# Side chains on a helical face of a TtsA-like glycoside hydrolase

The surface covered by this minibinder was a mostly helical face of a TtsA-like glycoside hydrolase family 108 domain-containing protein from Pseudomonadota. It mixed phenylalanines, methionines and small alanines with polar and charged residues, and the binder lay across it mainly with helices 2 and 5.

Target sequence: MANFDHAFAIVVGIEAGYVNDPHDPGGETKFGISKRGYPNVDIANLTLNDAQAIYQRDYWNAVQGDALPWPLACYVFDSAVNQGQPTAKLLLQTALGVKADGVIGPVTLAAASRAGAYQNACFMSTRAFEYMKARNFQQYGRGWFNRLFEIAEASNGVG

Starting binder sequence: MTIKEQFEKIVKEEKRLIDLFVRLLQFIIYLEHEKKKEDLLELIKFIKGIPKKKVEELAKSGGLLGWEIFINALKRFEKRLEKEVKKLKAAQ

Structure prediction before any mutation:
């Protein structure tokens, strides 16, 4: 709970408020929750508490955030939000050197419990490499790389 | 090893720009974790100082767009770090 509240505050702070950019494939967006991802949500009237519940249910819990050490939990959560939770799980397993089957089970969690500064940095560099594969990297890559630095700064400032 | 020595080793060892980028980003994030802000500023100066000719040589295998985006993002990060270091010194 405390780690999720902290990670949510960091991630939602980066996602900014309400945006409706017709050139953004996600469409209407508030607190980082997009109409494309949540077509039945009234985005314009979405409250912060509503957004927090969505983030916990669909992103934090999906990556076993409560079972991951800090700041790795925040990094994996942010990856789930920005790169997709299936991708984030594979990137975590790749960075930890375990079988990348997309299932955060006992083997992955045991490796994560031993994660130090190098493993955390390795996860962020693995995220960066994944961004570079994206078809739209030329358009969005600067923002994505800025995000990696911002997440690392914010999560380390409260340590 | 000093930050300069570690940086120089990484640059010497890597033959592809993508691999250099990944190791340098990892080194940056590692130093952020260790709260070594002045070491981090020093590393960023070294990275920005890599000659264009060396970057072009490494980019023969690709990665130049990613490198340019990385450098631009790094400059923004550097400005935030410089402000933090100034605040810490002023608060003494």
């Amino acid at each position: 709970m405390a780690n999720f509240d902290h990670a949510f505050a960091i991630v939602v702070g980066i996602e900014a408020g309400y945006v409706n950019d017709p050139h953004d494939p996600g469409g209407e967006t508030k607190f980082g929750i997009s109409k494309r991802g949540y077509p039945n949500v009234d985005i314009a009237n979405l409250t912060l508490n509503d957004a927090q519940a969505i983030y916990q249910r669909d992103y934090w819990n999906a990556v076993q955030g409560d079972a991951l050490p800090w700041p790795l939990a925040c990094y994996v959560f942010d990856s789930a939000v920005n790169q997709g939770q299936p991708t984030a799980k594979l990137l975590l397993q790749t960075a930890l050197g375990v079988k990348a089957d997309g299932v955060i089970g006992p083997v992955t969690l045991a490796a994560a419990s031993r994660a130090g500064a190098y493993q955390n940095a390795c996860f962020m560099s693995t995220r960066a490499f994944e961004y570079m594969k994206a078809r739209n990297f030329q358009q969005y890559g600067r923002g994505w790389f800025n995000r990696l630095f911002e997440i690392a700064e914010a999560s380390n400032g409260v340590g | 090893m000093t930050i300069k020595e570690q940086f120089e080793k990484i640059v010497k060892e890597e033959k592809r720009l993508i691999d250099l980028f990944v190791r340098l980003l990892q080194f940056i994030i590692y130093l952020e974790h260790e709260k070594k802000k002045e070491d981090l500023l020093e590393l960023i100066k070294f990275i920005k100082g890599i000659p264009k000719k060396k970057v072009e040589e490494l980019a023969k295998s690709g990665g130049l767009l990613g490198w340019e985006i990385f450098i631009n993002a790094l400059k923004r990060f550097e400005k935030r770090l410089e402000k933090e270091v100034k605040k810490l010194k002023a608060a003494q």

All structures and outcomes here were computed rather than measured, so real binding may differ. Each variant was built on the running best, initially the starting design. The binder had 92 residues, so any higher residue number belongs to the target.

## Y30V and I69L

Judged against the running best, Y30V with I69L greatly diminished predicted binding. The binder's Tyr30 had rested on target Ala117, and its Ile69 had nestled among Phe137, Gly141, Arg142 and Phe145. The variant could not be placed reliably on the target. Losing a ring on helix 2 or shifting a branch point on helix 5 may have spoiled the fit. The starting design was retained.

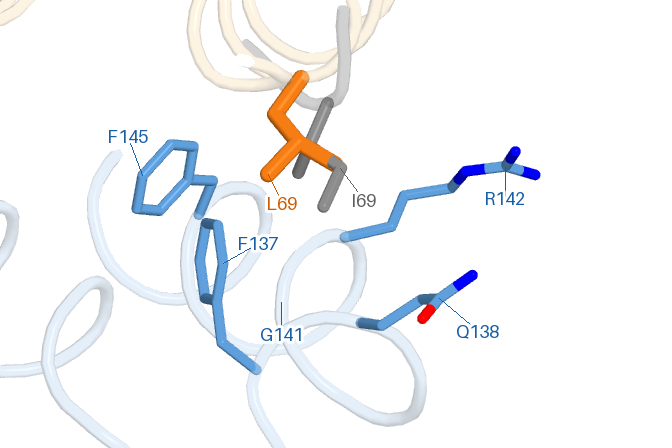
I69L laid onto the earlier design's pose, with the old side chain gray, the new one orange, and target residues including Phe137, Arg142 and Phe145 blue. The close-ups each come from a single predicted structure, whose polar contacts are dashed; a bond that most other predictions lack is treated as absent in the text.

## I29F and N72E

In silico, I29F with N72E raised expected affinity by a large margin. Binder Phe29 kept the isoleucine's contacts with target Ala121, Met124 and Phe149 and also reached Leu148 and Ala152. On helix 5, Asn72 had only grazed target Arg142, whereas Glu72 lay against it and formed a salt bridge. Binder Glu34 also settled onto Ala117. Fuller hydrophobic packing and charge pairing both plausibly helped, though their shares could not be separated. This variant became the running best.

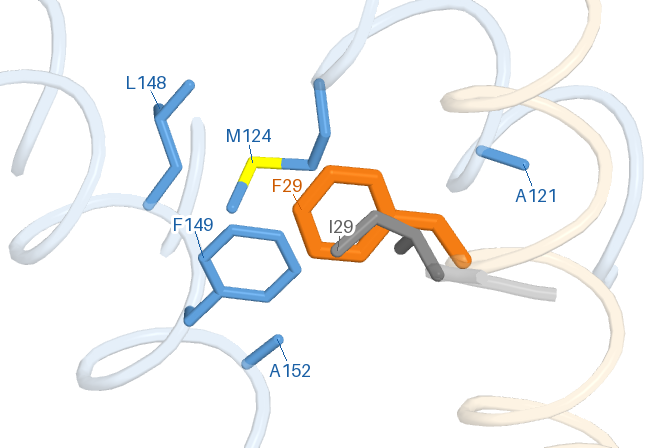
I29F among target Ala121, Met124, Leu148, Phe149 and Ala152.

## L25V and F29V

The prediction for L25V with F29V was a large setback. Binder Leu25 had touched target Ser125 and had shared Phe149 with Phe29, one helical turn away. With valine at both positions, no dependable binding arrangement emerged. Valine is short and favors helices less than leucine does, so both reach and helix stability may have suffered. Neither substitution was kept.

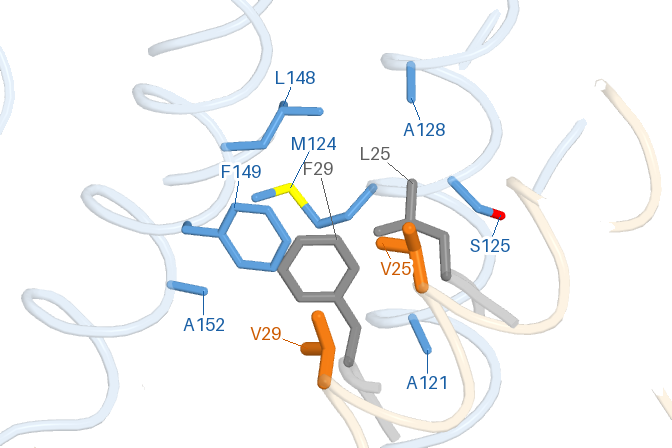
F29V and L25V overlaid on the earlier design's pose, near target Met124, Ser125, Leu148 and Phe149.

## E32N and H33F

Compared with the running best, E32N with H33F weakened modelled binding. Binder Glu32 had leaned on target Ala152, while Asn32 hydrogen-bonded to that residue's backbone and to Asn156. Phe33 preserved the histidine's contacts with Ala117 and Asn120 and added the target's Pro71. Binder Arg76 also gained a hydrogen bond to Asn146. These added contacts did not explain the decline, and the pair was dropped.

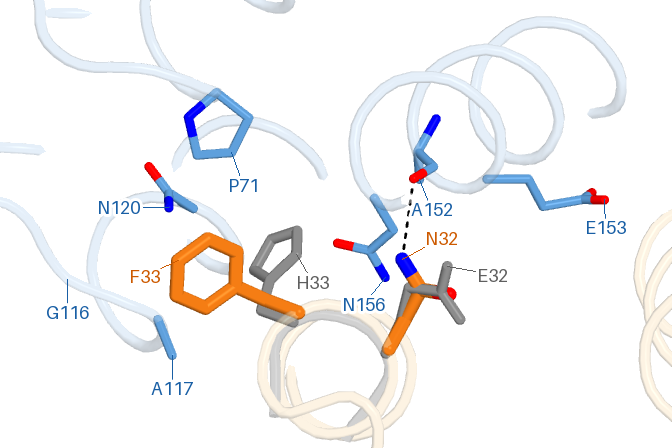
H33F and E32N beside target Pro71, Ala117, Asn120, Ala152 and Asn156.

## L74V and F77A

By computation, L74V with F77A lowered affinity. Binder Leu74 and Phe77 had both pressed against target Phe149. Val74 scarcely reached that ring, and Ala77 kept it but lost Glu153. Trimming helix 5 probably left this patch less well covered, even though binder Ile28 gained contact with Phe149. The running best stood.

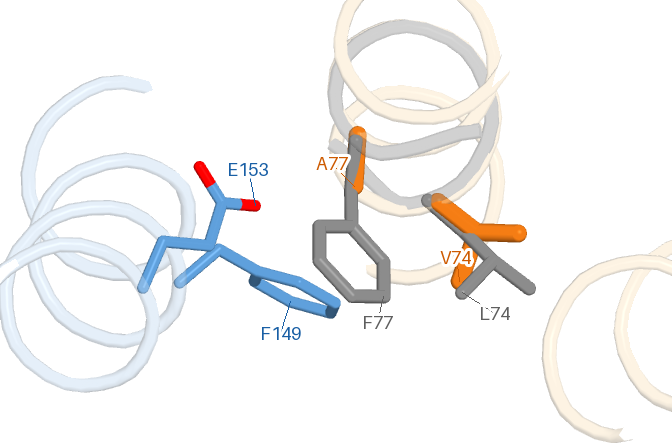
F77A and L74V facing target Phe149 and Glu153.

## I69V and F77M

For I69V with F77M, the computed result was a severe setback. Binder Val69 still met target Phe137, Gly141, Arg142 and Phe145, and Met77 still met Phe149 and Glu153. Elsewhere, binder Phe21 lost Ala128. Such similar contacts hardly accounted for so large a fall, although a shorter branch and a flexible chain in place of a ring might have fitted the same partners less snugly. Both were discarded.

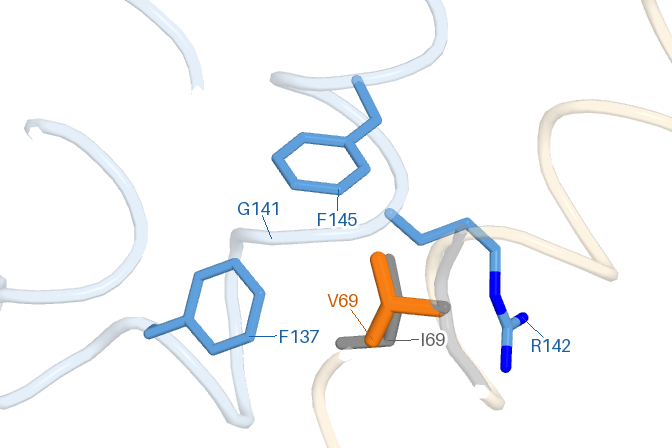
I69V against target Phe137, Gly141, Arg142 and Phe145.

## E32H and H33T

Relative to the running best, E32H with H33T left predicted binding about the same. Binder His32 extended the glutamate's contact with target Ala152 to Glu153 and Asn156, with a backbone hydrogen bond to the latter. Thr33 held Ala117 but gave up Asn120. Either gain and loss cancelled, or this end of helix 2 tolerated both residues. The pair was not adopted.

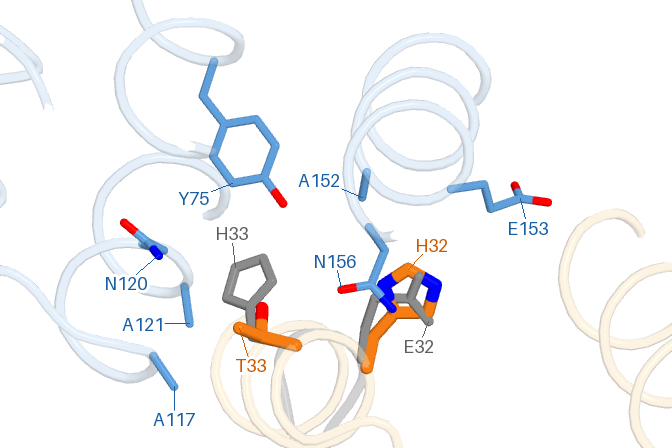
H33T and E32H near target Ala117, Asn120, Ala152, Glu153 and Asn156.

## V22T and E34V

In silico, V22T with E34V sharply reduced expected affinity. Binder Val22 had brushed target Ser125 and Phe129, and Thr22 brushed only Phe129. Val34 barely reached Ala117, where the glutamate had rested. Binder Gln26 gained Ala121, but Phe21 lost Ala128 and Leu74 lost Phe149. Changes on both helices suggested that the binder had shifted in its seat. The running best was unchanged.

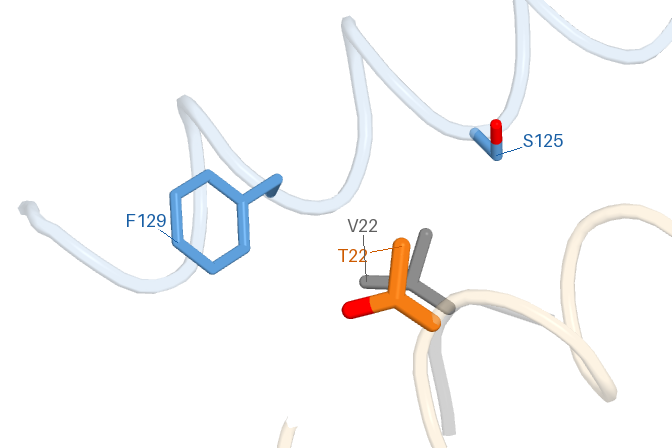
V22T beside target Ser125 and Phe129.

## E34D and L65M

The modelled verdict on E34D with L65M was a setback. Binder Asp34, one methylene shorter than glutamate, no longer held target Ala117, while Met65 kept the leucine's partners, Phe137 and Gln138. Binder His33 lost Asn120 and Ala73 lost Phe149, although Ile28 gained Phe149 and Arg80 hydrogen-bonded to Asn146. Reduced reach at position 34 was a possible cause, consistent with the valine variant, but it was never isolated. Neither substitution was carried forward.

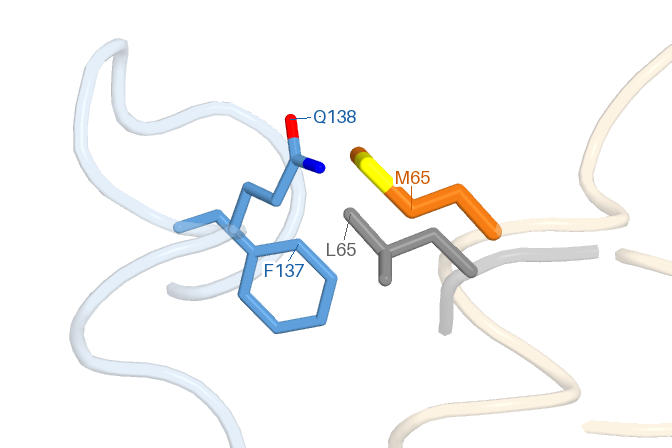
L65M next to target Phe137 and Gln138.

## G66L and R80E

Set against the running best, G66L with R80E gave much poorer predicted binding. Binder Gly66 had only skimmed target Met132, Phe137 and Phe145. Leu66 packed against them, but Ile18 lost Phe129 and Phe21 lost Ala128 and Met132, as though the added bulk had wedged helix 2 away. Glu80 forfeited the arginine's salt bridge to target Glu153 and carried the same charge as that former partner. Binder Glu32 and Lys37 engaged Glu153 instead, but the variant was rejected.

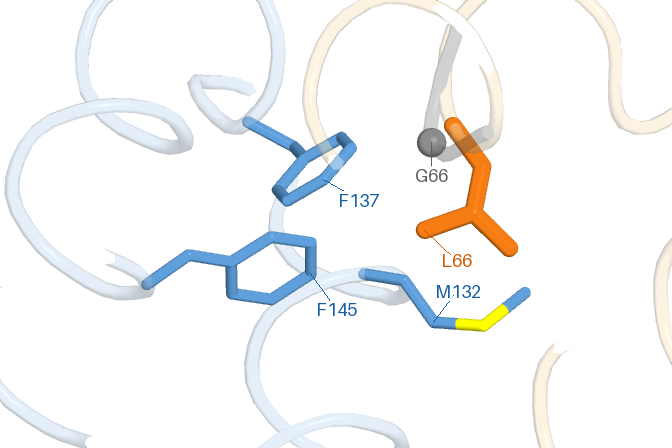
G66L facing target Met132, Phe137 and Phe145.

## Y30K and A73V

Y30K with A73V was expected to lower affinity greatly. Binder Lys30 made only glancing contact with target Ala117 and Ala121, where tyrosine had sat against Ala117. Val73 added Arg142 to the alanine's partners, Phe145, Asn146 and Phe149. Binder Glu32 gained Glu153, while Ile69 lost Gly141 and His33 lost Asn120. Crowding under helix 5, loss of the tyrosine ring, or both may have been responsible. The running best stayed in place.

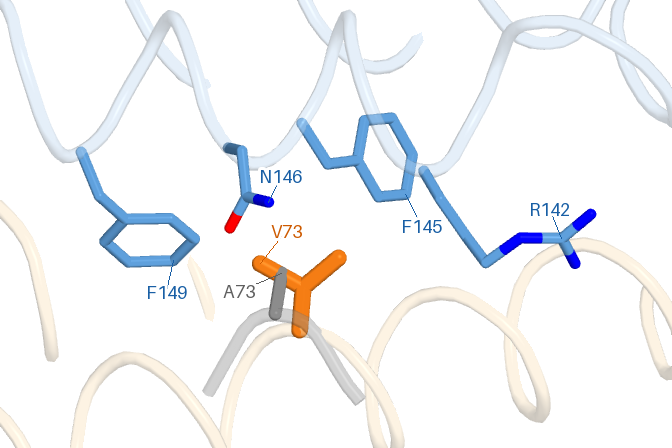
A73V among target Arg142, Phe145, Asn146 and Phe149.

## F21I and K37Y

The prediction for F21I with K37Y was an improvement. Binder Ile21 kept target Met132 and Phe145 while releasing Ala128. Its neighbors on helix 2 gained packing: Ile18 with Met132, Val22 with Ser125, and Leu25 with Phe145. On helix 3, Tyr37 lightly touched Val158, where lysine had lacked a steady partner. Binder Glu72 lost its packing against Arg142 but kept the salt bridge. The smaller residue at 21 may have let helix 2 settle closer, though it was not tested alone. Both substitutions entered the running best.

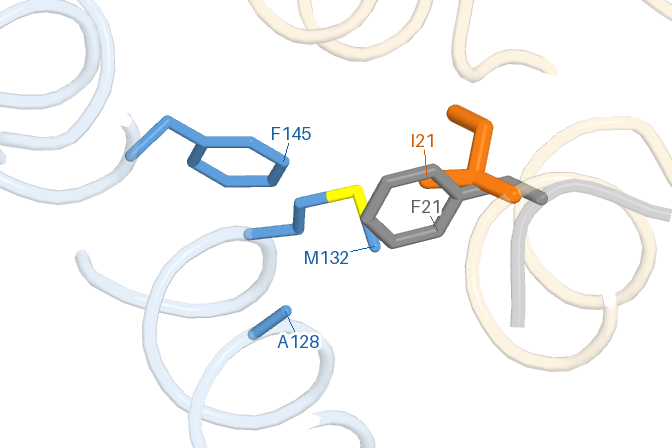
F21I beside target Ala128, Met132 and Phe145.

## R16E and Y37R

Judged against the new running best, R16E with Y37R made no clear difference to computed binding. The binder's loop residue Arg16 had grazed target Phe129, and Tyr37 had grazed Val158. Neither replacement found a lasting partner, and binder Glu32 lost Ala152. These marginal contacts apparently counted for little, which pointed toward Ile21 as the source of the preceding gain. The pair was left out.

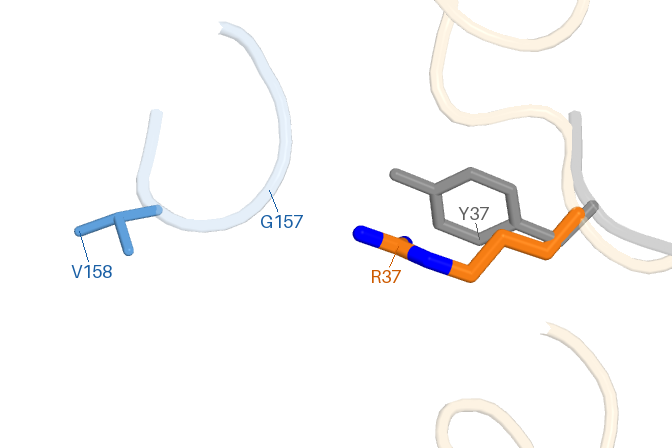
Y37R near target Gly157 and Val158.

## R16W and F29N

In silico, R16W with F29N cut expected affinity steeply. The variant had no trustworthy placement, so its contacts could not be read. Binder Arg16 had hardly touched target Phe129, whereas Phe29 had filled the space among Ala121, Met124, Leu148, Phe149 and Ala152. A small polar amide probably suited that nonpolar pocket poorly, although the tryptophan could also have contributed. Neither was retained.

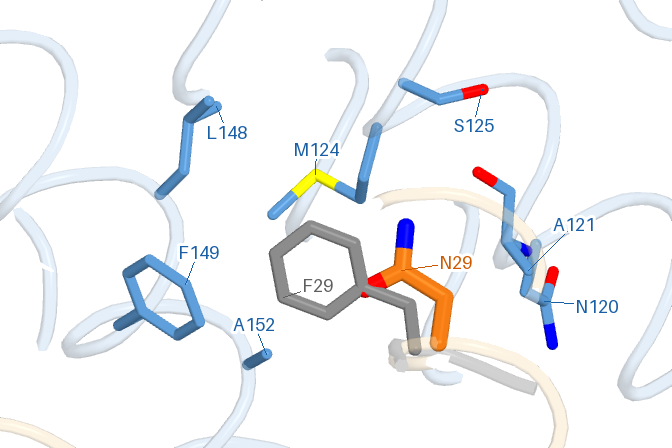
F29N superposed on the earlier design's pose, among target Ala121, Met124, Leu148, Phe149 and Ala152.

## E32D and R80V

E32D with R80V amounted to a predicted setback. Binder Asp32 left target Ala152 and, despite a backbone hydrogen bond to Asn156, put its negative charge close to Glu153. Val80 lost the salt bridge to that same glutamate and made no steady contact. Binder Glu72 regained packing with Arg142, but Ile18 lost Met132 and Ala73 lost Asn146. Trading attraction for repulsion at Glu153 was a reasonable explanation, and the variant was set aside.

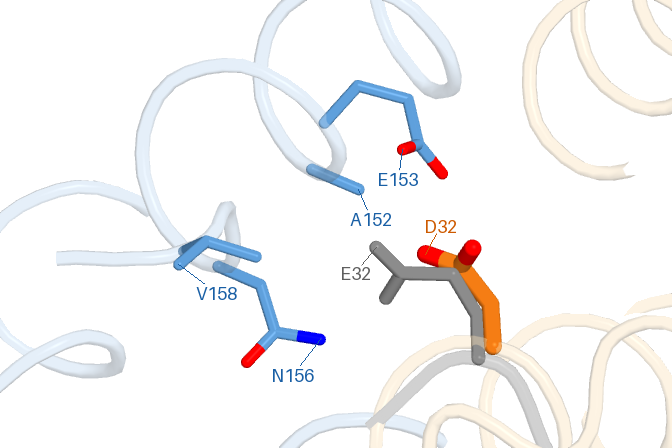
E32D near target Ala152, Glu153, Asn156 and Val158.

## L25M and L65H

Compared with the running best, L25M with L65H left modelled binding essentially unchanged. Binder Met25 kept target Phe145 and Phe149 and exchanged Ser125 for Ala128. His65 retained Phe137 and Gln138, adding a hydrogen bond to the Gln138 backbone. Methionine seemed long and nonpolar enough to stand in for leucine, and the new hydrogen bond may merely have replaced one to water. The leucines stayed.

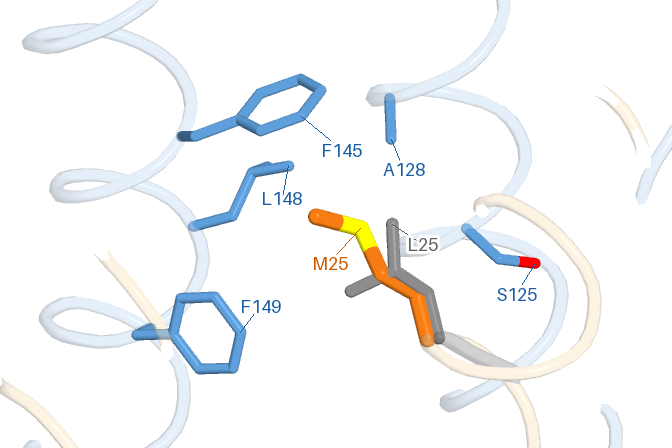
L25M among target Ser125, Ala128, Phe145 and Phe149.

## L65E and E84R

By computation, L65E with E84R did not appreciably alter affinity. Binder Glu65 kept target Gln138 but lost Phe137. Arg84 lay against Glu153, whereas Glu84 had touched Val158 and Gly159. Binder Glu32 left Ala152, and both it and Tyr37 gained hydrogen bonds to Asn156. These outer positions on helix 5 appeared to accept varied chemistry. The running best was kept.

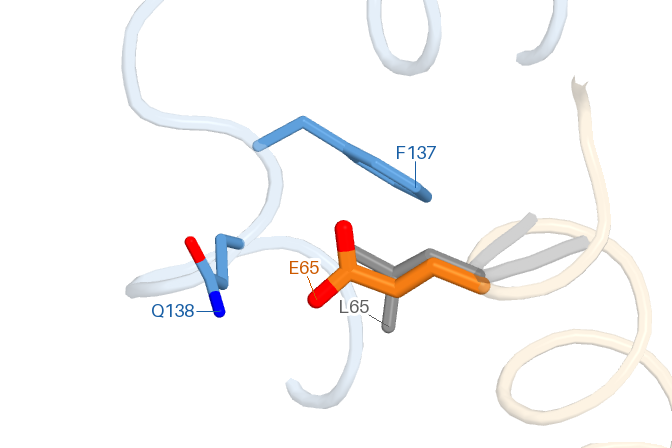
L65E beside target Phe137 and Gln138.

## The resulting design

The overall best design carried F21I, I29F, K37Y and N72E. Its predicted binding was far better than that of the start, and its interface was modelled with confidence.

Final binder sequence: MTIKEQFEKIVKEEKRLIDLIVRLLQFIFYLEHEKKYEDLLELIKFIKGIPKKKVEELAKSGGLLGWEIFIEALKRFEKRLEKEVKKLKAAQ

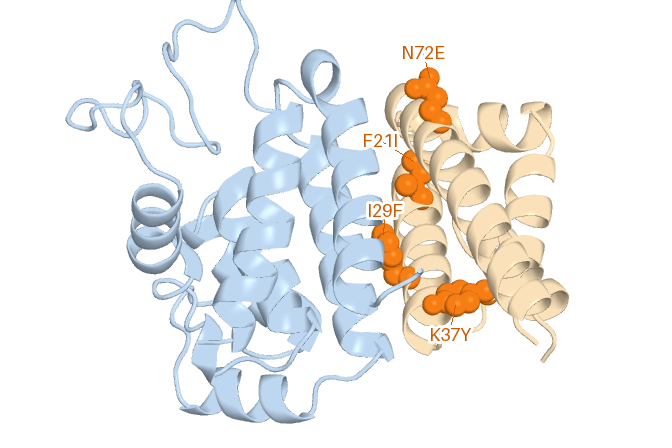
The whole final complex, with the target pale blue, the binder pale orange, and the side chains of F21I, I29F, K37Y and N72E as orange spheres.

## What this target wanted from a binder

The predictions favored a closely fitted hydrophobic core around target Phe145 and Phe149. On binder helix 2, that meant phenylalanine at 29, leucine or methionine at 25, and isoleucine over phenylalanine at 21, supported by Ile18 and Val22. Tyr30 and Glu34 covered target Ala117. On helix 5, the preferred set was Ile69, Leu74 and Phe77, with small residues at 66 and 73.

Around that core, the predictions favored complementary charges: binder Glu72 for target Arg142, and binder Arg80 for target Glu153. Binder positions 16, 37, 65 and 84 looked more permissive, while 32 and 33 gave mixed results.

The changes to avoid, by these predictions, were small or polar residues at 29, shorter side chains at 25, 34, 69 or 74, loss of the rings at 30 or 77, added bulk at 66 or 73, and removal of the positive charge at 80. Because substitutions came in pairs, each single-position preference remained an inference.